Q: The target is a flagellar basal body rod protein from a Rhodospirillaceae bacterium, or possibly one domain of it, and the design is an 89-residue minibinder.

Target: MSIGNAMATAVSGLNNAALTYRTAAHNVVNVRTEGFKALEVRTETHVAGAATVVRRHVVETERPADYAREAITMIQARISYSANAQVITSLGKLSGALFDIKS

Starting design: NEEIIDEFFDIAKESLKMVEIMEDQLEDEIEEAEEEEEDEDEEEVEEKIQNIYEKYASRIIKLFGKTEKLAKLLLKELEEEEEEEEEEE

Predicted complex (target, then binder):
């Protein structure tokens, strides 16, 4: 996996984690809304030739929102977001080292 | 208790709004960097984009941290209630 591909993968992970977090927060603020069904983030991966395409979409489930489930989801999303951000920082350090070597 | 739930509700509402704003700003900065850099070196574009993601990631992680303390307290309290019910069986 090249540095460019690793960066794109980490960015995709950031975007997915942020969407998951926002979706869970949305569910929390609607726990008391009558008839509200919890939303969930689903991820689909497609291979188009040599490229991998990841699509994220929000779907309405059949279950009501639940504070405990959403709290767990928000914590997991934060962990995933932080992990992907750390990868991005590490890739920046690696990219800078490669520039120095080439020079 | 209900105070923790109310606080969790309030901070979830705030963080939802703020994360959306920051993600919109992030997307705008990425788009601007890509448009301005059609003629620039690929490595310069990648460096600018990486710096933008690092900037916003740091801010968003801080927002997530605001709710995490309350989320953990809420989960701990719910787990204690579950254990008490199981012991009563």
């Amino acid at each position: 996996m090249s540095i460019g591909n690793a960066m794109a993968t980490a960015v995709s992970g950031l975007n997915n984690a942020a969407l998951t977090y926002r979706t869970a927060a949305h569910n929390v603020v609607n726990v008391r809304t009558e008839g509200f069904k919890a939303l969930e983030v689903r991820t689909e991966t497609h291979v188009a030739g040599a490229a991998t395409v990841v699509r994220r979409h929000v779907v309405e489930t059949e279950r009501p929102a639940d504070y405990a489930r959403e709290a767990i989801t928000m914590i997991q999303a934060r962990i995933s977001y932080s992990a992907n951000a750390q990868v991005i920082t590490s890739l920046g350090k690696l990219s800078g080292a490669l520039f120095d070597i080439k020079s | 208790n209900e105070e923790i739930i109310d606080e969790f509700f309030d901070i979830a509402k705030e963080s939802l709004k703020m994360v959306e704003i920051m993600e919109d700003q992030l997307e705008d900065e990425i788009e601007e960097a890509e448009e301005e850099e059609e003629d620039e070196d690929e490595e310069e574009v990648e460096e600018k984009i990486q710096n933008i993601y690092e900037k916003y990631a740091s801010r968003i992680i801080k927002l997530f941290g605001k709710t995490e303390k309350l989320a953990k307290l809420l989960l701990k309290e719910l787990e204690e209630e579950e254990e008490e019910e199981e012991e009563e069986e």

How does the binder sit?

A: Two binder helices lie against a mostly helical target surface. The first covers the target's Y21 to V29, with salt bridges to its R22 and R32. The second runs past the target's F99, M7 and I88, then Y81, R78 and I75, ending near its Y67. All structures and effects on binding here are computed predictions, not measurements.

Q: What does Q50D do? The binder's Q50 touches target M7 and hydrogen-bonds to the backbone of target I88.

A: Predicted binding is far weaker, and the model cannot place the binder reliably. Aspartate is shorter and cannot donate a hydrogen bond, so it probably loses that backbone link.

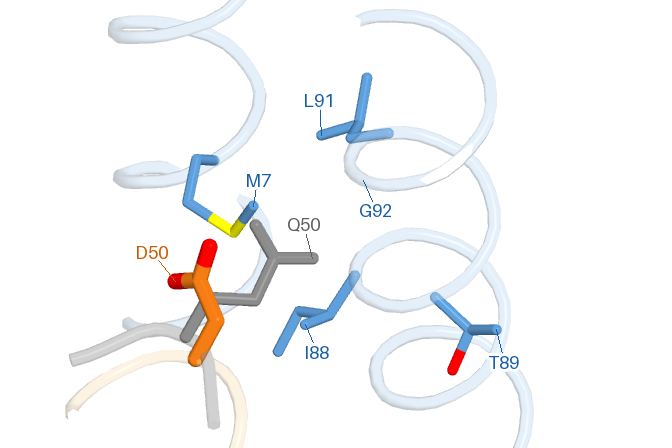
Q50D near target M7, I88 and T89, with the old side chain gray, the new one orange and target residues blue. These views use one predicted model apiece and draw its polar contacts as dashes; the text counts only contacts that most of the models share.

Q: And F64M, where the phenylalanine rests against target Y21, R78 and Y81?

A: It ranks better and becomes the current lead. Methionine keeps the same partners, and its flexible chain may fit among them more comfortably than a rigid ring.

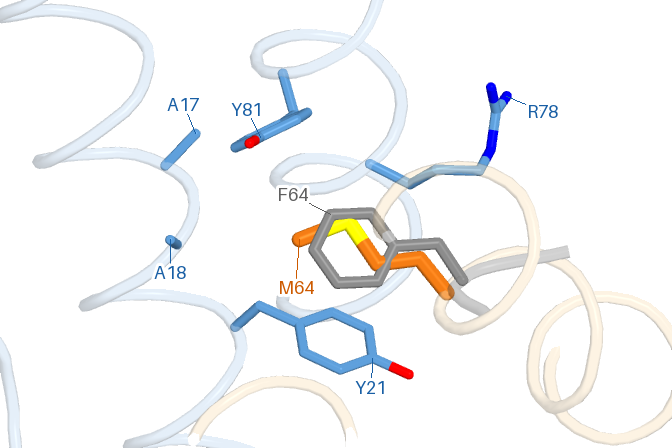
F64M among target Y21, R78 and Y81.

Q: With M64 in place, what about G65K? The glycine only grazes target R78.

A: The edit is predicted to boost binding, so the current lead now carries F64M+G65K. The lysine lies along target R78 despite their like charges. Added contact and a better helix former than glycine may outweigh the repulsion.

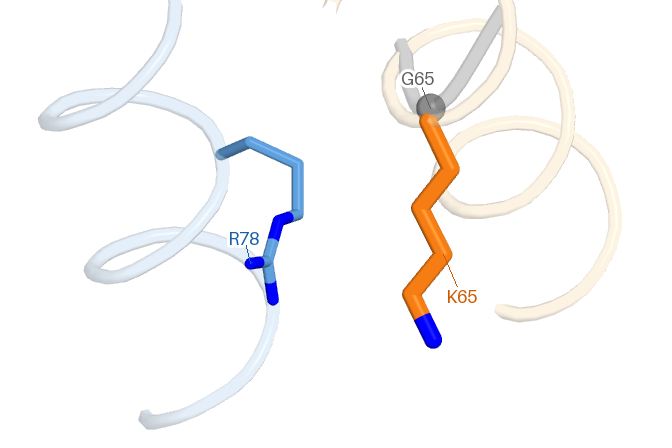
G65K beside target R78.

Q: A12P changes an alanine that meets target V28. How does it fare?

A: It is a large predicted loss, with no dependable bound arrangement. Proline lacks the backbone hydrogen a helix needs and probably distorts the binder's first helix.

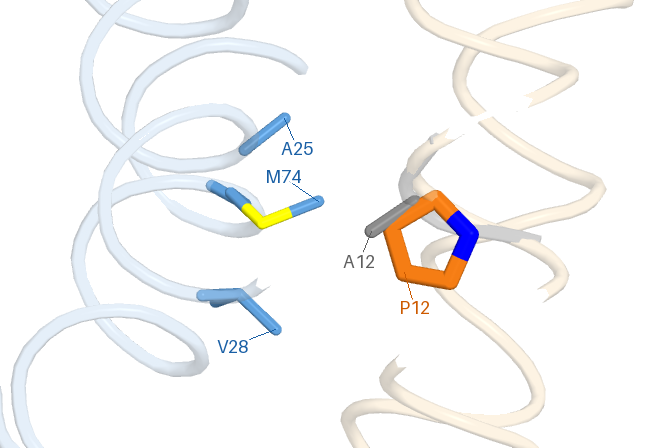
A12P near target A25, V28 and M74.

Q: What about Y53F+L78V? The binder's Y53 contacts target M7, V11 and I88, and its L78 contacts target A68.

A: This candidate ranks far worse, and its placement is uncertain. One edit removes a hydroxyl and the other shortens a nonpolar side chain, but this pairing cannot separate their effects.

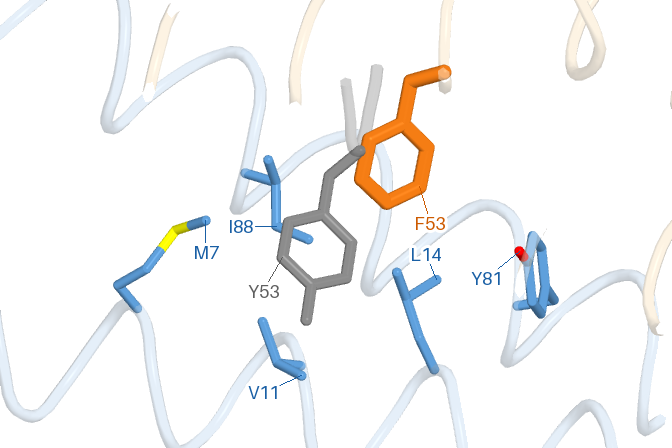
Y53F, overlaid on the earlier design's pose, with target M7, V11 and I88.

Q: The binder's A71 faces the target's own A71 and I75. What happens with A71S?

A: Predicted binding drops sharply. Serine keeps both neighbors, though binder E54 loses touch with target T89. A hydroxyl is probably costly in this snug, nonpolar spot.

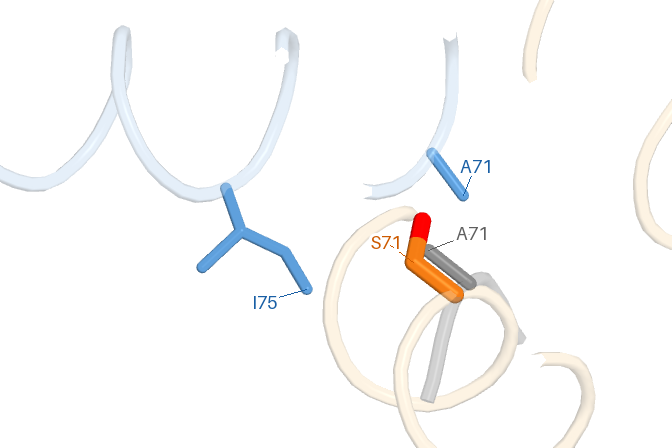
Binder A71S opposite target A71 and I75.

Q: How about M64I, replacing the methionine amid target Y21, R78 and Y81?

A: It ranks far worse. Isoleucine no longer reaches target Y81, and binder Y53 loses target M7 and I88. Both phenylalanine and methionine reach that tyrosine, so branching near the backbone seems to be the wrong shape here.

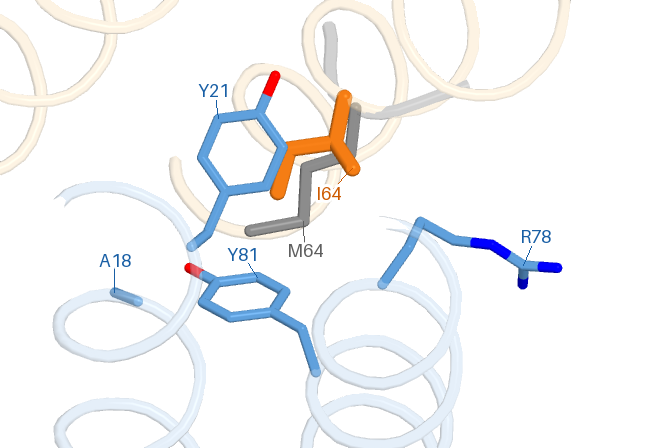
M64I with target Y21, R78 and Y81.

Q: What does A57K do, where the alanine lies against target Y81?

A: It is predicted to diminish binding. Lysine adds contact with target A85 and a hydrogen bond to target T89, but binder Q50 and Y53 both lose target M7, and Y53 also loses target I88. The longer chain may nudge that stretch of helix away.

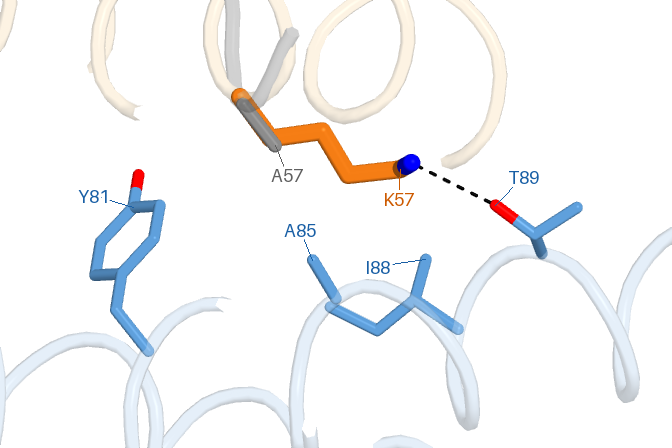
A57K near target Y81, A85 and T89.

Q: The binder's E68 touches target I75 and forms a salt bridge with target R78. What about E68K?

A: The predicted loss is large. Lysine puts a positive charge beside target R78, and binder K65 loses its contact there. Turning attraction into repulsion is the likely cause.

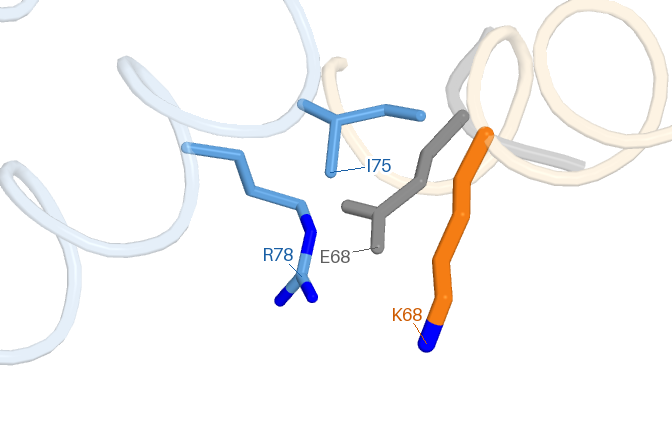
E68K beside target I75 and R78.

Q: And E43M+E54T? These glutamates contact target F99 and T89, respectively.

A: Predicted binding is about the same, so the current lead stays. Methionine still meets target F99, threonine only brushes target I88 and T89, and binder E20 loses its salt bridge to target R22. Neither glutamate looks essential, though the edits could offset each other.

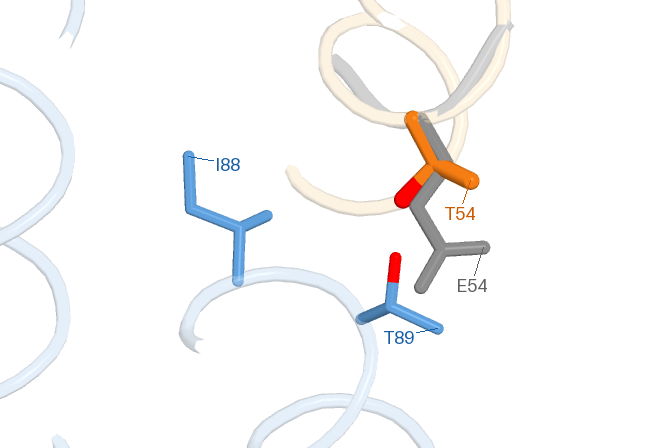
E54T near target I88 and T89.

Q: What if E68L puts leucine in place of the glutamate that meets target I75 and R78?

A: The candidate ranks far worse, with no trustworthy docking. Leucine brings no repelling charge, so the feature it shares with lysine, the missing salt bridge, probably explains both losses.

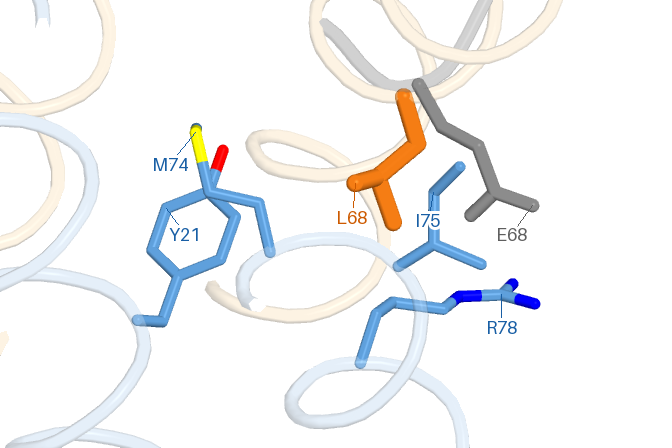
E68L with target M74, I75 and R78.

Q: How does Y53F fare alone, at the tyrosine touching target M7, V11 and I88?

A: Predicted binding is much weaker, so this edit could account for the earlier pair's loss by itself. The ring keeps target V11 and I88 but trades M7 for L14, while binder E20 loses target R22. The hydroxyl seems to matter, although the contacts show no hydrogen bond to explain why.

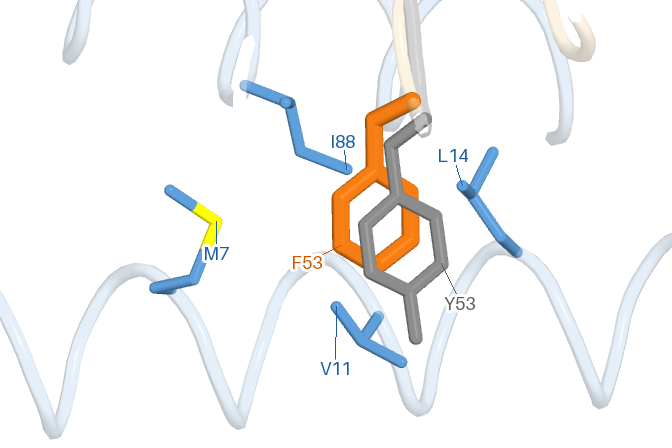
Y53F among target M7, V11, L14 and I88.

Q: What about E2K, at a glutamate that just skims target R32?

A: The ranking hardly moves. Lysine makes no lasting contact with the target, which suggests that this position is peripheral.

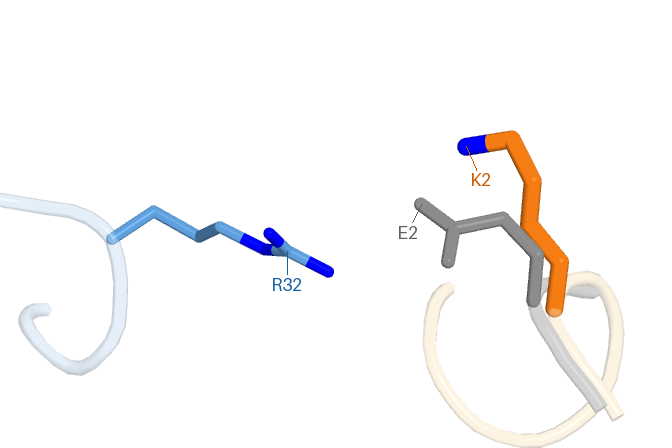
E2K near target R32.

Q: In the current lead, F9 sits against target V29. What does F9L do?

A: Predicted binding is essentially unchanged. Leucine meets target V28, V31 and R32 instead, while binder F8 loses target M74 and binder E20 loses target R22. The new contacts may balance the lost ones.

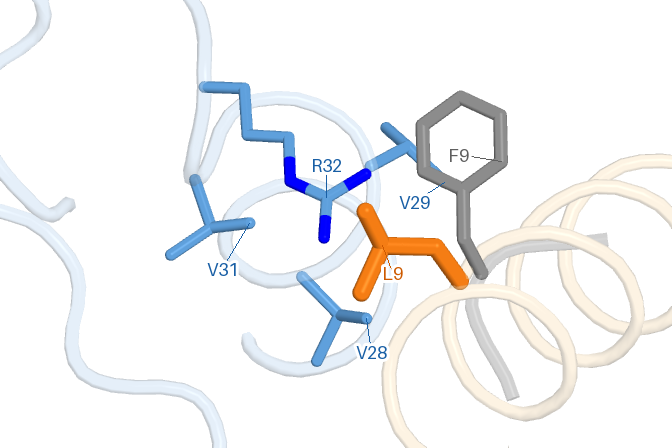
F9L near target V28, V29, V31 and R32.

Q: And L16D+E47D? The leucine touches target R22 and H26, while the glutamate has no consistent partner.

A: The pair ranks about level with the current lead. Binder D16 forms a salt bridge with target R22 and touches target A25, as binder A12 now does too. D47 stays unengaged. Charge pairing may make up for the lost nonpolar contact.

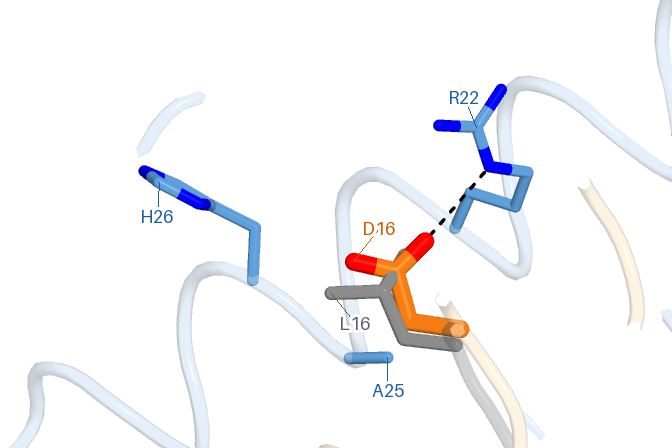
L16D with target R22, A25 and H26.

Q: What does A71V do at the alanine facing target A71 and I75?

A: It is predicted to diminish binding greatly. Valine keeps those neighbors, but binder T67 loses its hydrogen bond to target Y21, and binder E54 loses target T89. Taken with serine, this suggests little room for anything beyond a methyl group.

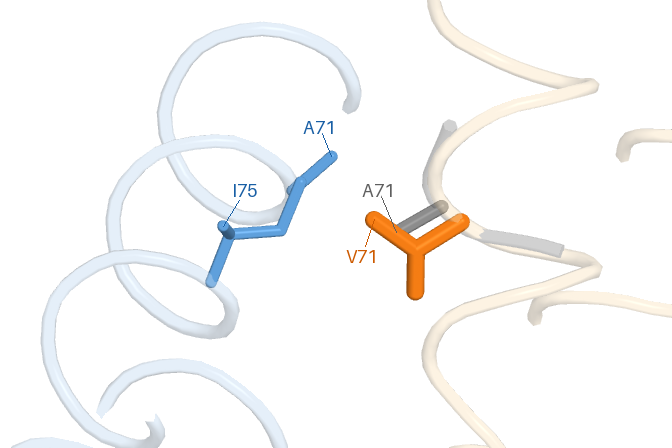
Binder A71V opposite target A71 and I75.

Q: How about E43A+A71P? The glutamate touches target F99, and the alanine touches target A71 and I75.

A: This is a large predicted loss. Binder A43 disengages, P71 keeps only target I75, and binder S15 loses its hydrogen bond to target Y21. Proline within a helix, at an already sensitive position, is the likelier cause, but neither edit is isolated.

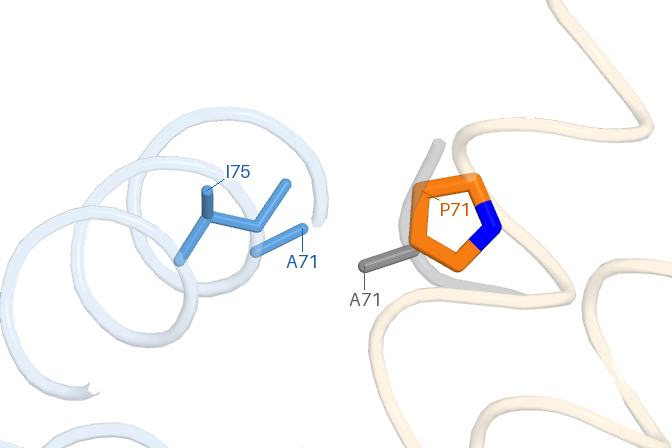
Binder A71P near target A71 and I75.

Q: And E2M, at the glutamate on the fringe of target R32?

A: There is no clear predicted change. Methionine also only grazes that arginine, and binder L78 loses target A68. Negative, positive and nonpolar side chains all appear acceptable here.

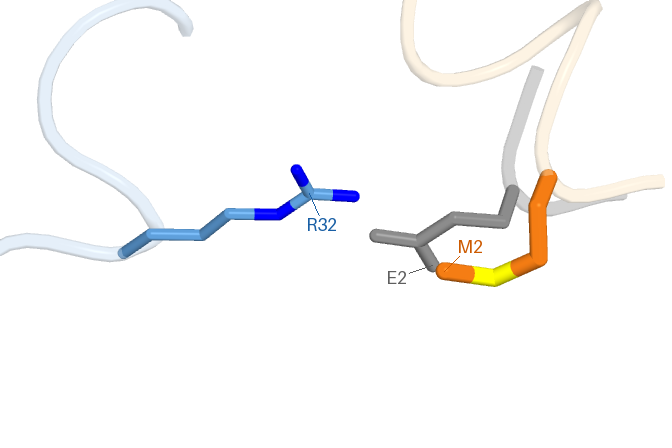
E2M near target R32.

Q: What about I5Q+T67V? The binder's I5 rests on target Y67, while its T67 hydrogen-bonds to target Y21 and touches target M74.

A: Predicted binding is stronger, and both edits join the current lead. Glutamine still meets target Y67. Valine gives up the hydrogen bond and sits only lightly against target Y21 and M74, and binder E20 loses its salt bridge to target R22. These contacts do not explain the gain, and neither edit can be credited alone.

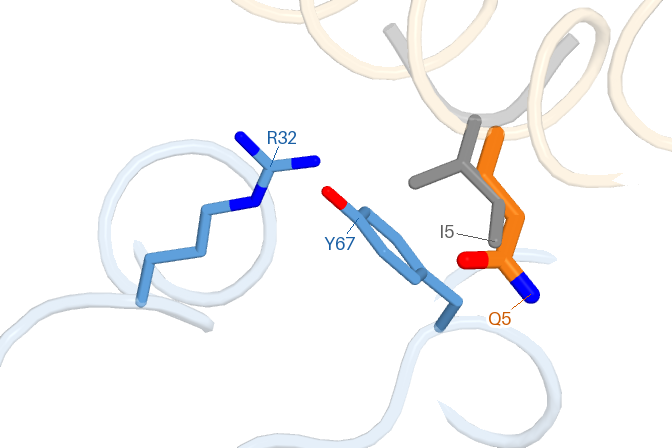
I5Q near target R32 and Y67.

Q: Which design is best overall?

A: The one carrying I5Q+F64M+G65K+T67V. It ranks far better than the start, and its interface is predicted with confidence.

Final design: NEEIQDEFFDIAKESLKMVEIMEDQLEDEIEEAEEEEEDEDEEEVEEKIQNIYEKYASRIIKLMKKVEKLAKLLLKELEEEEEEEEEEE

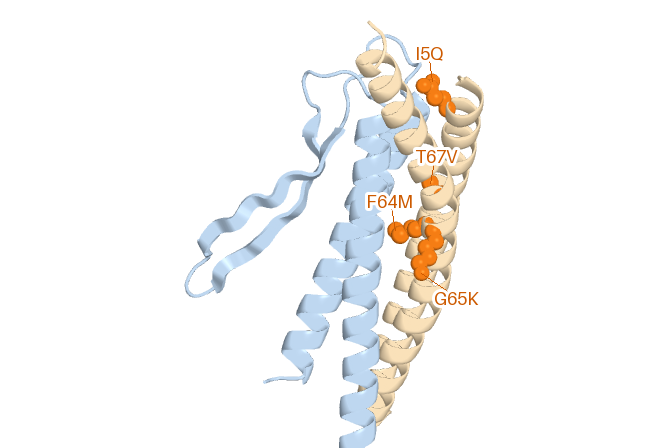
The final complex, with the target pale blue, the binder pale orange and side chains that differ from the start as orange spheres.

Q: What does this target want from a binder?

A: The predictions favor a closely fitted second helix. On the binder, that means glutamine at 50 for the backbone of target I88, tyrosine at 53 for the patch around target M7 and V11, and alanine over lysine at 57. They favor flexible methionine at 64 among target Y21, R78 and Y81, lysine over glycine at 65, glutamate at 68 to pair with target R78, and alanine at 71 against target A71 and I75. Binder Q5 and V67 are favored as a pair.

Binder positions 2 and 9 look more forgiving, as do 16, 43, 47 and 54, though those change only in paired edits. The predictions argue against proline within the contacting helices, aspartate at 50, phenylalanine at 53, isoleucine at 64, losing the negative charge at 68, and anything larger or more polar at 71.